# Side-chain changes in a minibinder against a Magnetospirillum FCP1 homology domain protein

The site on the FCP1 homology domain-containing protein from Magnetospirillum posed a problem of mixed chemistry. A helix presenting alanine, valine and leucine lay beside a strand and loops, with charged groups, aromatic rings and exposed backbone nearby. A 65-residue minibinder had to meet both kinds of surface with its second and third helices.

Target sequence: MAVLYLDIDGPLLRSAVPGAVWNAGWEIAPHAGAFLRWAVEHHTPYWLTTRDRSGSHAGIVRAFRECSNWDDALEPLLLRITPLRWDASKAAAINMQADFYWIDDDPGPFDLMLLEQQGRRDRWIEANTDVFPDALLAVMAVIDVLTNAYFAPT

Starting binder sequence: MKSRAERRLDRLKRQLSKLPDDDPNVGKIQWVAALAELFETPKQIDYAVNLAEKALRRRNRRRAR

The predicted pose of the binder on its target:
Amino acid sequence: MAVLYLDIDGPLLRSAVPGAVWNAGWEIAPHAGAFLRWAVEHHTPYWLTTRDRSGSHAGIVRAFRECSNWDDALEPLLLRITPLRWDASKAAAINMQADFYWIDDDPGPFDLMLLEQQGRRDRWIEANTDVFPDALLAVMAVIDVLTNAYFAPT
Amino acid sequence: MKSRAERRLDRLKRQLSKLPDDDPNVGKIQWVAALAELFETPKQIDYAVNLAEKALRRRNRRRAR
Repeated sequence: MAVLYLDIDGPLLRSAVPGAVWNAGWEIAPHAGAFLRWAVEHHTPYWLTTRDRSGSHAGIVRAFRECSNWDDALEPLLLRITPLRWDASKAAAINMQADFYWIDDDPGPFDLMLLEQQGRRDRWIEANTDVFPDALLAVMAVIDVLTNAYFAPT
Repeated sequence: MKSRAERRLDRLKRQLSKLPDDDPNVGKIQWVAALAELFETPKQIDYAVNLAEKALRRRNRRRAR
């Protein structure tokens, strides 16, 4: 079990019309529902997203609900994930002492520098569903490996 | 001719084939590598290989003394 810091844009939402000149809207990434269910069932997830900086679900739920492929079944999962309060730096809101992974498509260079100073750069897991639509399947599999240091029961 | 990314994937697959096939962590890493074979661009292959290698390094460190 680990702490998961979840970005929304990139990992969980992708452009509805890839390569469009204008923003044509957002869609929920492939496997997002399975990913969120896995996160709440096996880990301690937090929202760490520009969709909300105040510790509220309102902007987060609105972002997903406005997607062309919104499914009402997702709402309970979104509400089970605690949104973090943060301001200028996502990494400043991360508990660097926890056993955490940060799922984000593009952390800022200051955030990456903070991770490096703590020896925690390896805790960032890149996920960009605009580039790699099935990224969330790979992320789940990789985190399962990374967190199974004492996997034994057979 | 294979790209650098495709050569990295081939090397990763060879490394994984030498590991125990009953280790569930090896199976998960192999599955990530298999996803890379479905993608056509070097950037997508590199992404999947980078993830798989991160996981393989952790698995190997856990088993080393």

All structures and binding effects described here were predicted by computation, not measured. Each step made one change to the current lead, initially the starting binder, and was judged against it. Residues numbered above 100 belong to the target, and the rest to the binder.

## Y47R

With Y47R, in helix 3, the modelled interface deteriorated sharply. Tyr47 had hydrogen-bonded to the backbone of target Glu126 and rested against Ala127, Phe132 and Ala135. The variant could not be placed reliably, perhaps because a flexible, charged chain substituted poorly for the ring.

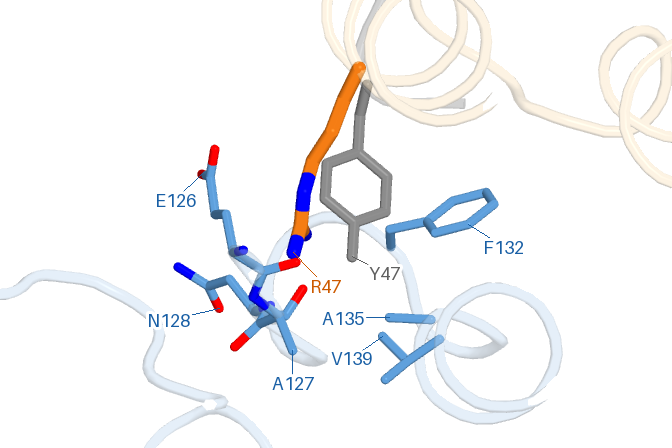
Y47R laid onto the earlier design's pose, with the old side chain gray, the new one orange and target residues, including Glu126, Phe132 and Ala135, blue. These views use one predicted model apiece and draw its polar contacts as dashes; a bond that most other predictions lack is treated as absent in the text.

## R62Q

R62Q, late in helix 3, was expected to give a weaker binder. Arg62 had hydrogen-bonded to the backbone of target Val145 and touched Asn148. Glutamine may have lacked the reach, although no dependable pose was available to confirm this.

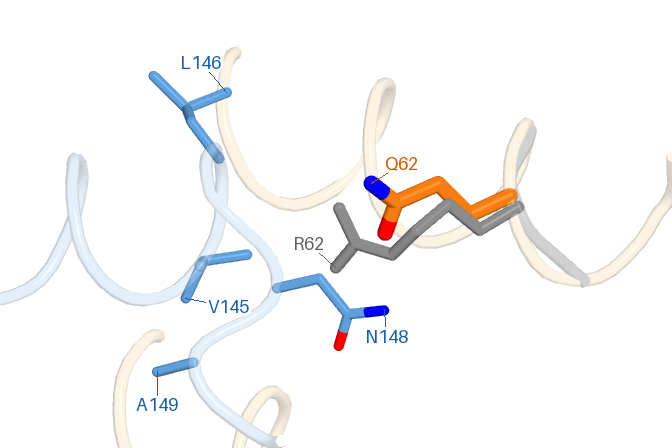
R62Q beside target Val145, Leu146 and Asn148.

## K43V

The modelled interface deteriorated with K43V, in helix 3. Lys43 had lain against target Val131, and the variant's placement was uncertain. Valine's shorter reach or lower helix propensity could have been responsible.

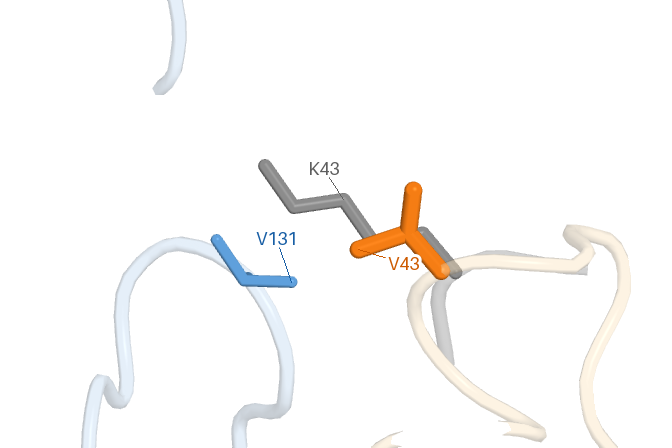
K43V beside target Val131.

## N25E

N25E, in helix 2, weakened predicted binding. Asn25 had touched target Val145, whereas glutamate contacted and hydrogen-bonded to Tyr150. Binder Arg58 also lost its hydrogen bond to target Tyr101. The new bond apparently did not repay the rearrangement.

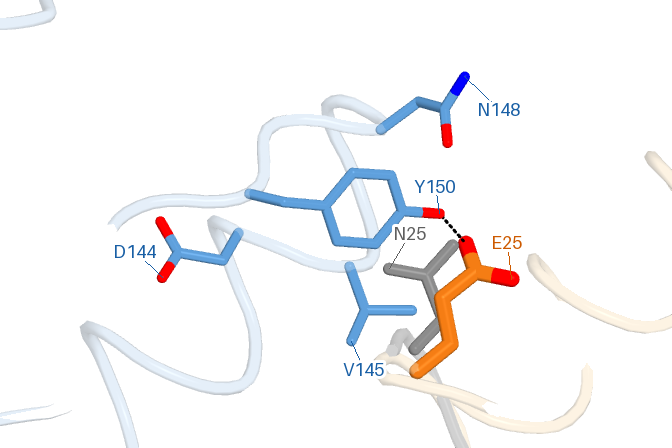
N25E with target Asp144, Val145 and Tyr150.

## V32I

V32I, in helix 2, improved the modelled interface and was carried forward. Valine had contacted target Ala138, while isoleucine reached Ala141 and Val142. The extra carbon probably filled space against the nonpolar face of the target helix.

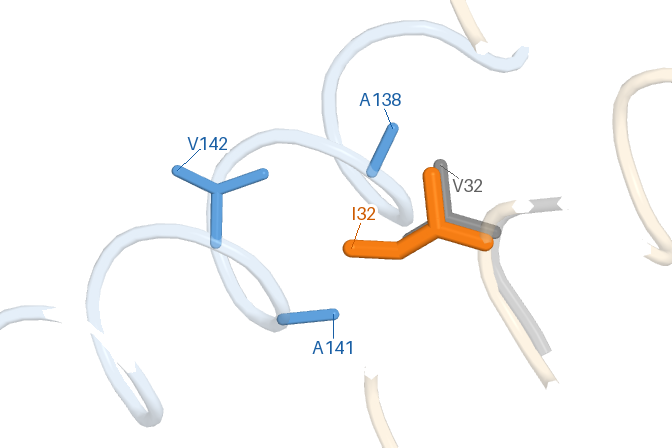
V32I facing target Ala138, Ala141 and Val142.

## L51I

A much weaker binder was expected from L51I, in helix 3. Leu51 had sat against target Ala138 and Val142, but its isomer yielded no reliable pose. Since size and hydrophobicity were preserved, the position of the branch probably mattered.

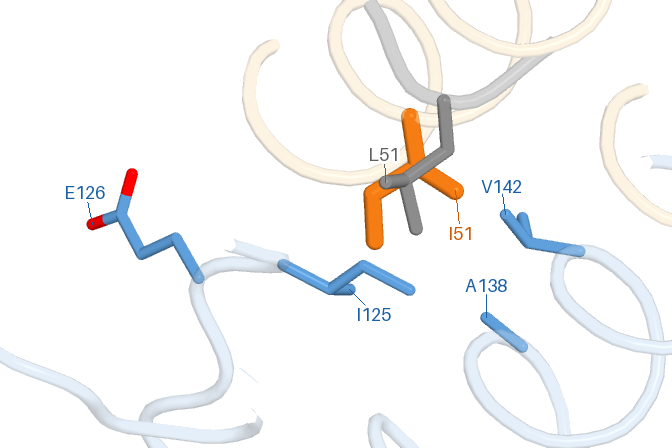
L51I near target Ile125, Ala138 and Val142.

## W31E

The modelled interface improved with W31E, in helix 2, and this variant became the current lead. Trp31 had covered target Leu137 and Ala141; glutamate only grazed Ala141. However, binder Lys28 gained contact with Ala141, Ile32 with Ala138 and Leu35 with Leu137, although Arg58 lost its hydrogen bond to Tyr101. Removing the bulky ring may have let its neighbours settle closer.

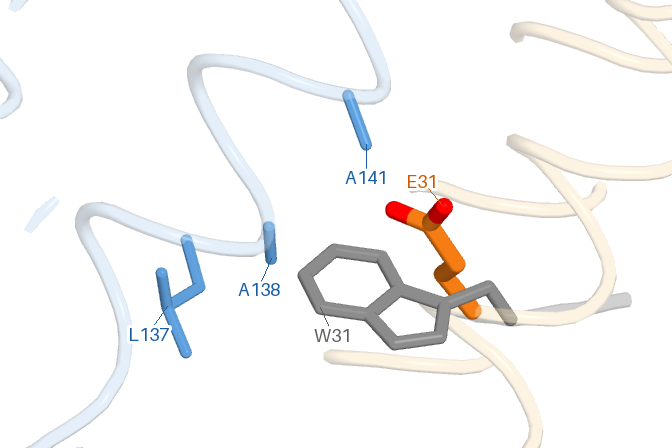
W31E beside target Leu137, Ala138 and Ala141.

## I32V

On reversion by I32V, the modelled interface deteriorated. Ile32 had spanned target Ala138, Ala141 and Val142, whereas valine retained only Ala138. Binder Ala55 gained contact with Val142, apparently too little to compensate.

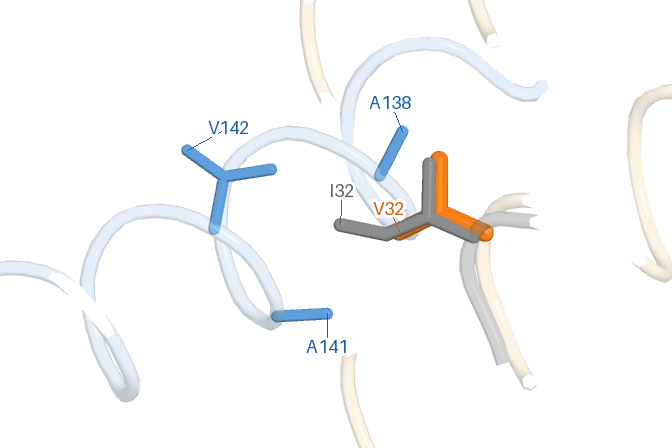
I32V facing target Ala138, Ala141 and Val142.

## R58S

R58S, in helix 3, was expected to give a stronger binder and was retained. Arg58 had contacted target Leu146 and hydrogen-bonded to its backbone, but lay close to the positive Arg123. Serine merely brushed Val145 and Leu146. Relief of charge repulsion plausibly outweighed the lost contacts.

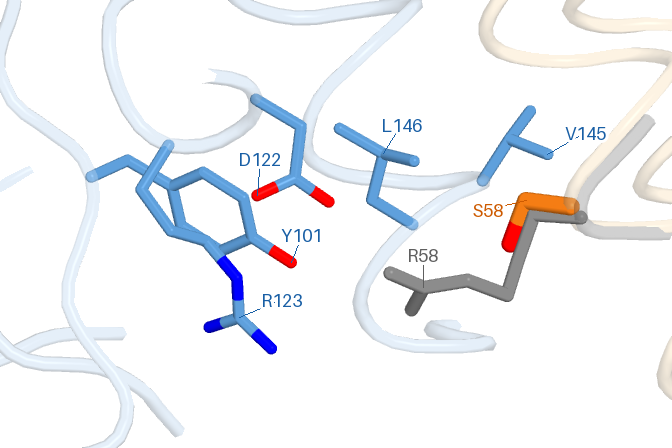
R58S near target Arg123, Val145 and Leu146.

## F39A

The loop change F39A improved the modelled interface and joined the current lead. Phe39 had touched target Phe132 and Asp134 in the starting design but by now had no consistent partner. Alanine grazed Phe132, and binder Leu51 gained contact with Val142. Trimming an idle ring may have eased the fit of helix 3.

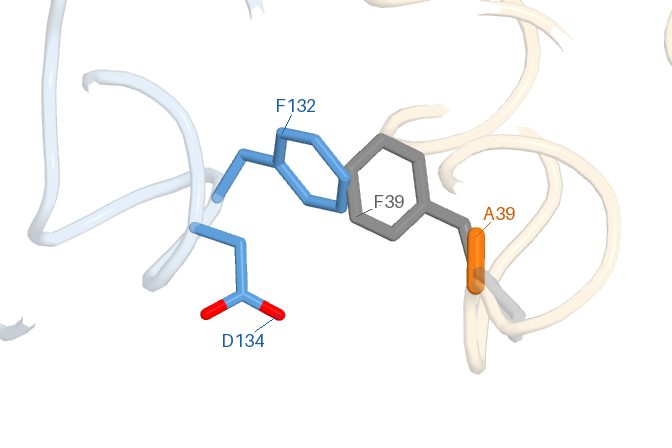
F39A beside target Phe132 and Asp134.

## K54W

Predicted binding was essentially unchanged by K54W, in helix 3, so lysine stayed. Both residues contacted target Ile125 and Leu146. Tryptophan exchanged a hydrogen bond to the Asp122 backbone for packing against Asp122 and Tyr101, seemingly an even trade.

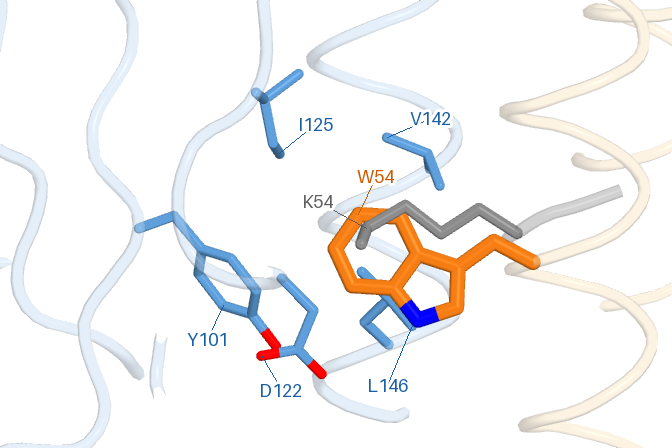
K54W among target Tyr101, Asp122, Ile125 and Leu146.

## Y47W

Y47W left the modelled interface about as good as before and was not adopted. Tryptophan preserved tyrosine's contacts, including the hydrogen bond to the target Glu126 backbone, and extended to Ala138 and Val139. Binder Lys54 lost contact with Ile125, possibly offsetting the gain.

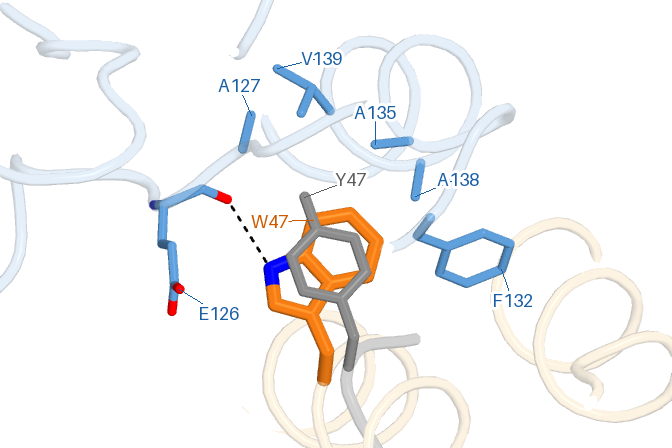
Y47W with target Glu126, Phe132, Ala138 and Val139.

## N25I

N25I was expected to produce a weaker binder. In the current lead, Asn25 both touched target Val145 and hydrogen-bonded to Asn148. Isoleucine kept only the Val145 contact, suggesting that the small neutral amide suited this polar edge.

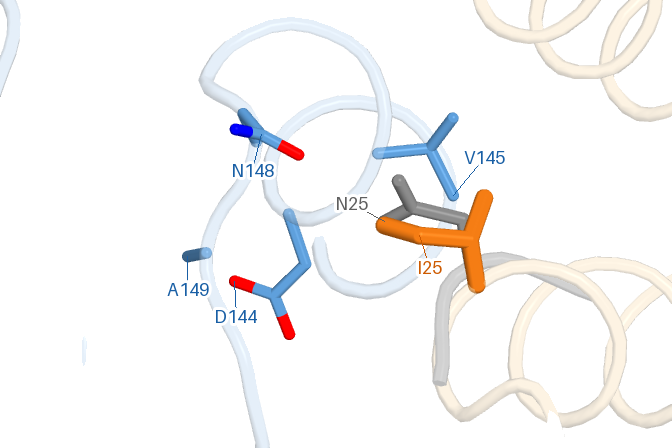
N25I beside target Val145 and Asn148.

## L35N

After L35N, in helix 2, the modelled interface deteriorated greatly. Leu35 had covered target Leu137 and Ala138, while asparagine scarcely reached Leu137, and binder Lys28 lost contact with Ala141. A polar amide was probably a poor match for this hydrophobic patch.

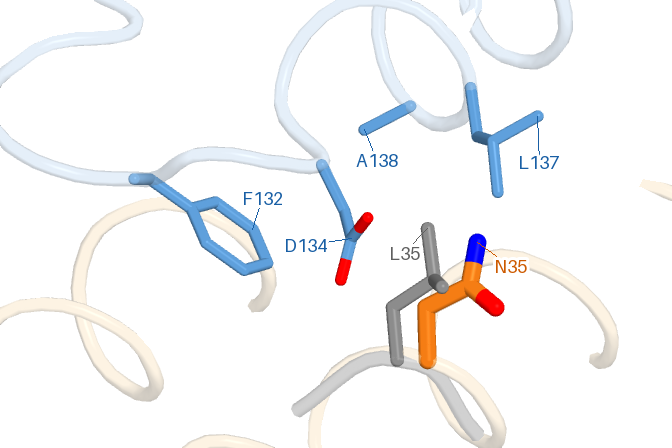
L35N near target Phe132, Leu137 and Ala138.

## Y47N

Predicted binding weakened with Y47N. Asparagine still touched target Phe132 but gave up Ala135 and Glu126, including the backbone hydrogen bond. Binder Leu35 and Ala48 gained contact with Phe132 as Gln44 lost it, a shift that apparently could not replace the ring.

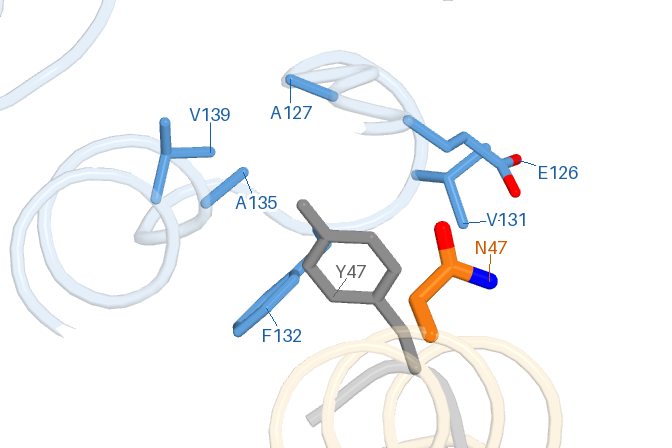
Y47N with target Glu126, Phe132 and Ala135.

## K28L

K28L, in helix 2, made no appreciable difference to predicted binding and was set aside. Leucine lost lysine's salt bridge to target Asp144 and its contact with Ala141, still touched Asp144 and Val145, and reached Tyr150. The new packing may have balanced those losses.

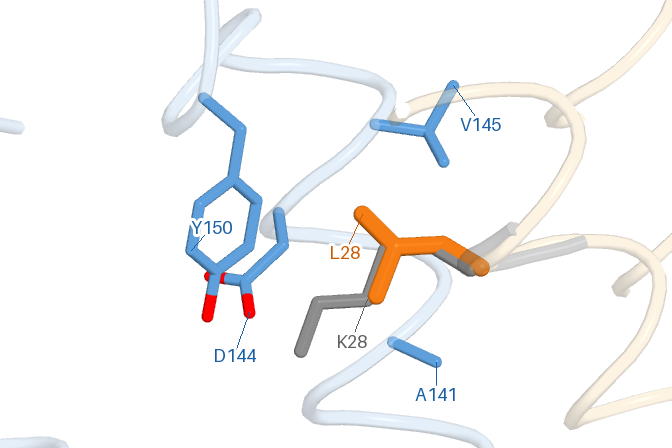
K28L near target Ala141, Asp144, Val145 and Tyr150.

## I32T

The I32T variant was expected to be a far weaker binder. Threonine made only glancing contact with target Ala138, Ala141 and Val142, which isoleucine had covered. It fared worse than the similarly sized valine had in an earlier lead, suggesting an added cost for placing a hydroxyl on this nonpolar surface.

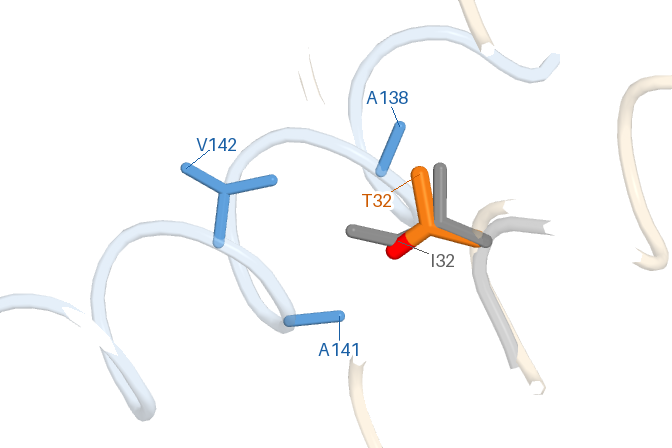
I32T facing target Ala138, Ala141 and Val142.

## K54N

K54N caused the modelled interface to deteriorate. Asparagine lost the hydrogen bond to the target Asp122 backbone and hardly reached Ile125 and Leu146. Because tryptophan had been tolerated, length and nonpolar surface seemed more important here than charge.

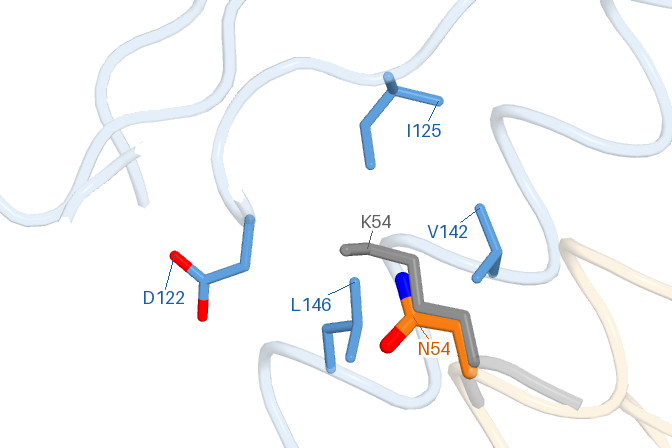
K54N near target Asp122, Ile125 and Leu146.

## The final design and what the target favoured

The best design of the series carried W31E, V32I, F39A and R58S. Its interface was modelled with confidence, and it was expected to be a much stronger binder than the starting design.

Final binder sequence: MKSRAERRLDRLKRQLSKLPDDDPNVGKIQEIAALAELAETPKQIDYAVNLAEKALRSRNRRRAR

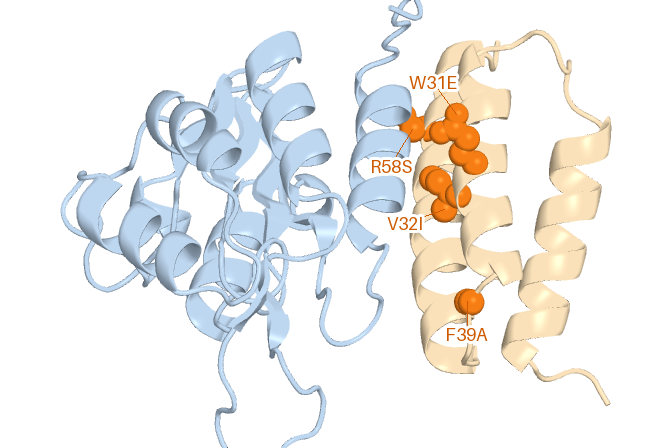
The final complex, with the target pale blue, the binder pale orange and the side chains that differ from the start as orange spheres.

The predictions favoured a closely fitted hydrophobic core on the binder: isoleucine at 32 and leucines at 35 and 51, set against target Leu137, Ala138, Ala141 and Val142. Position 47 did best with an aromatic residue able to hydrogen-bond to the Glu126 backbone, either tyrosine or tryptophan. Around this core, the models preferred Asn25, Lys43 and Arg62 to the replacements tried, and accepted a long side chain at 54 (lysine or tryptophan) and either lysine or leucine at 28.

The predictions argued against smaller or polar residues in the core, β-branching at 51, a short side chain at 54, the bulky rings at 31 and 39, and a positive charge at 58 beside target Arg123.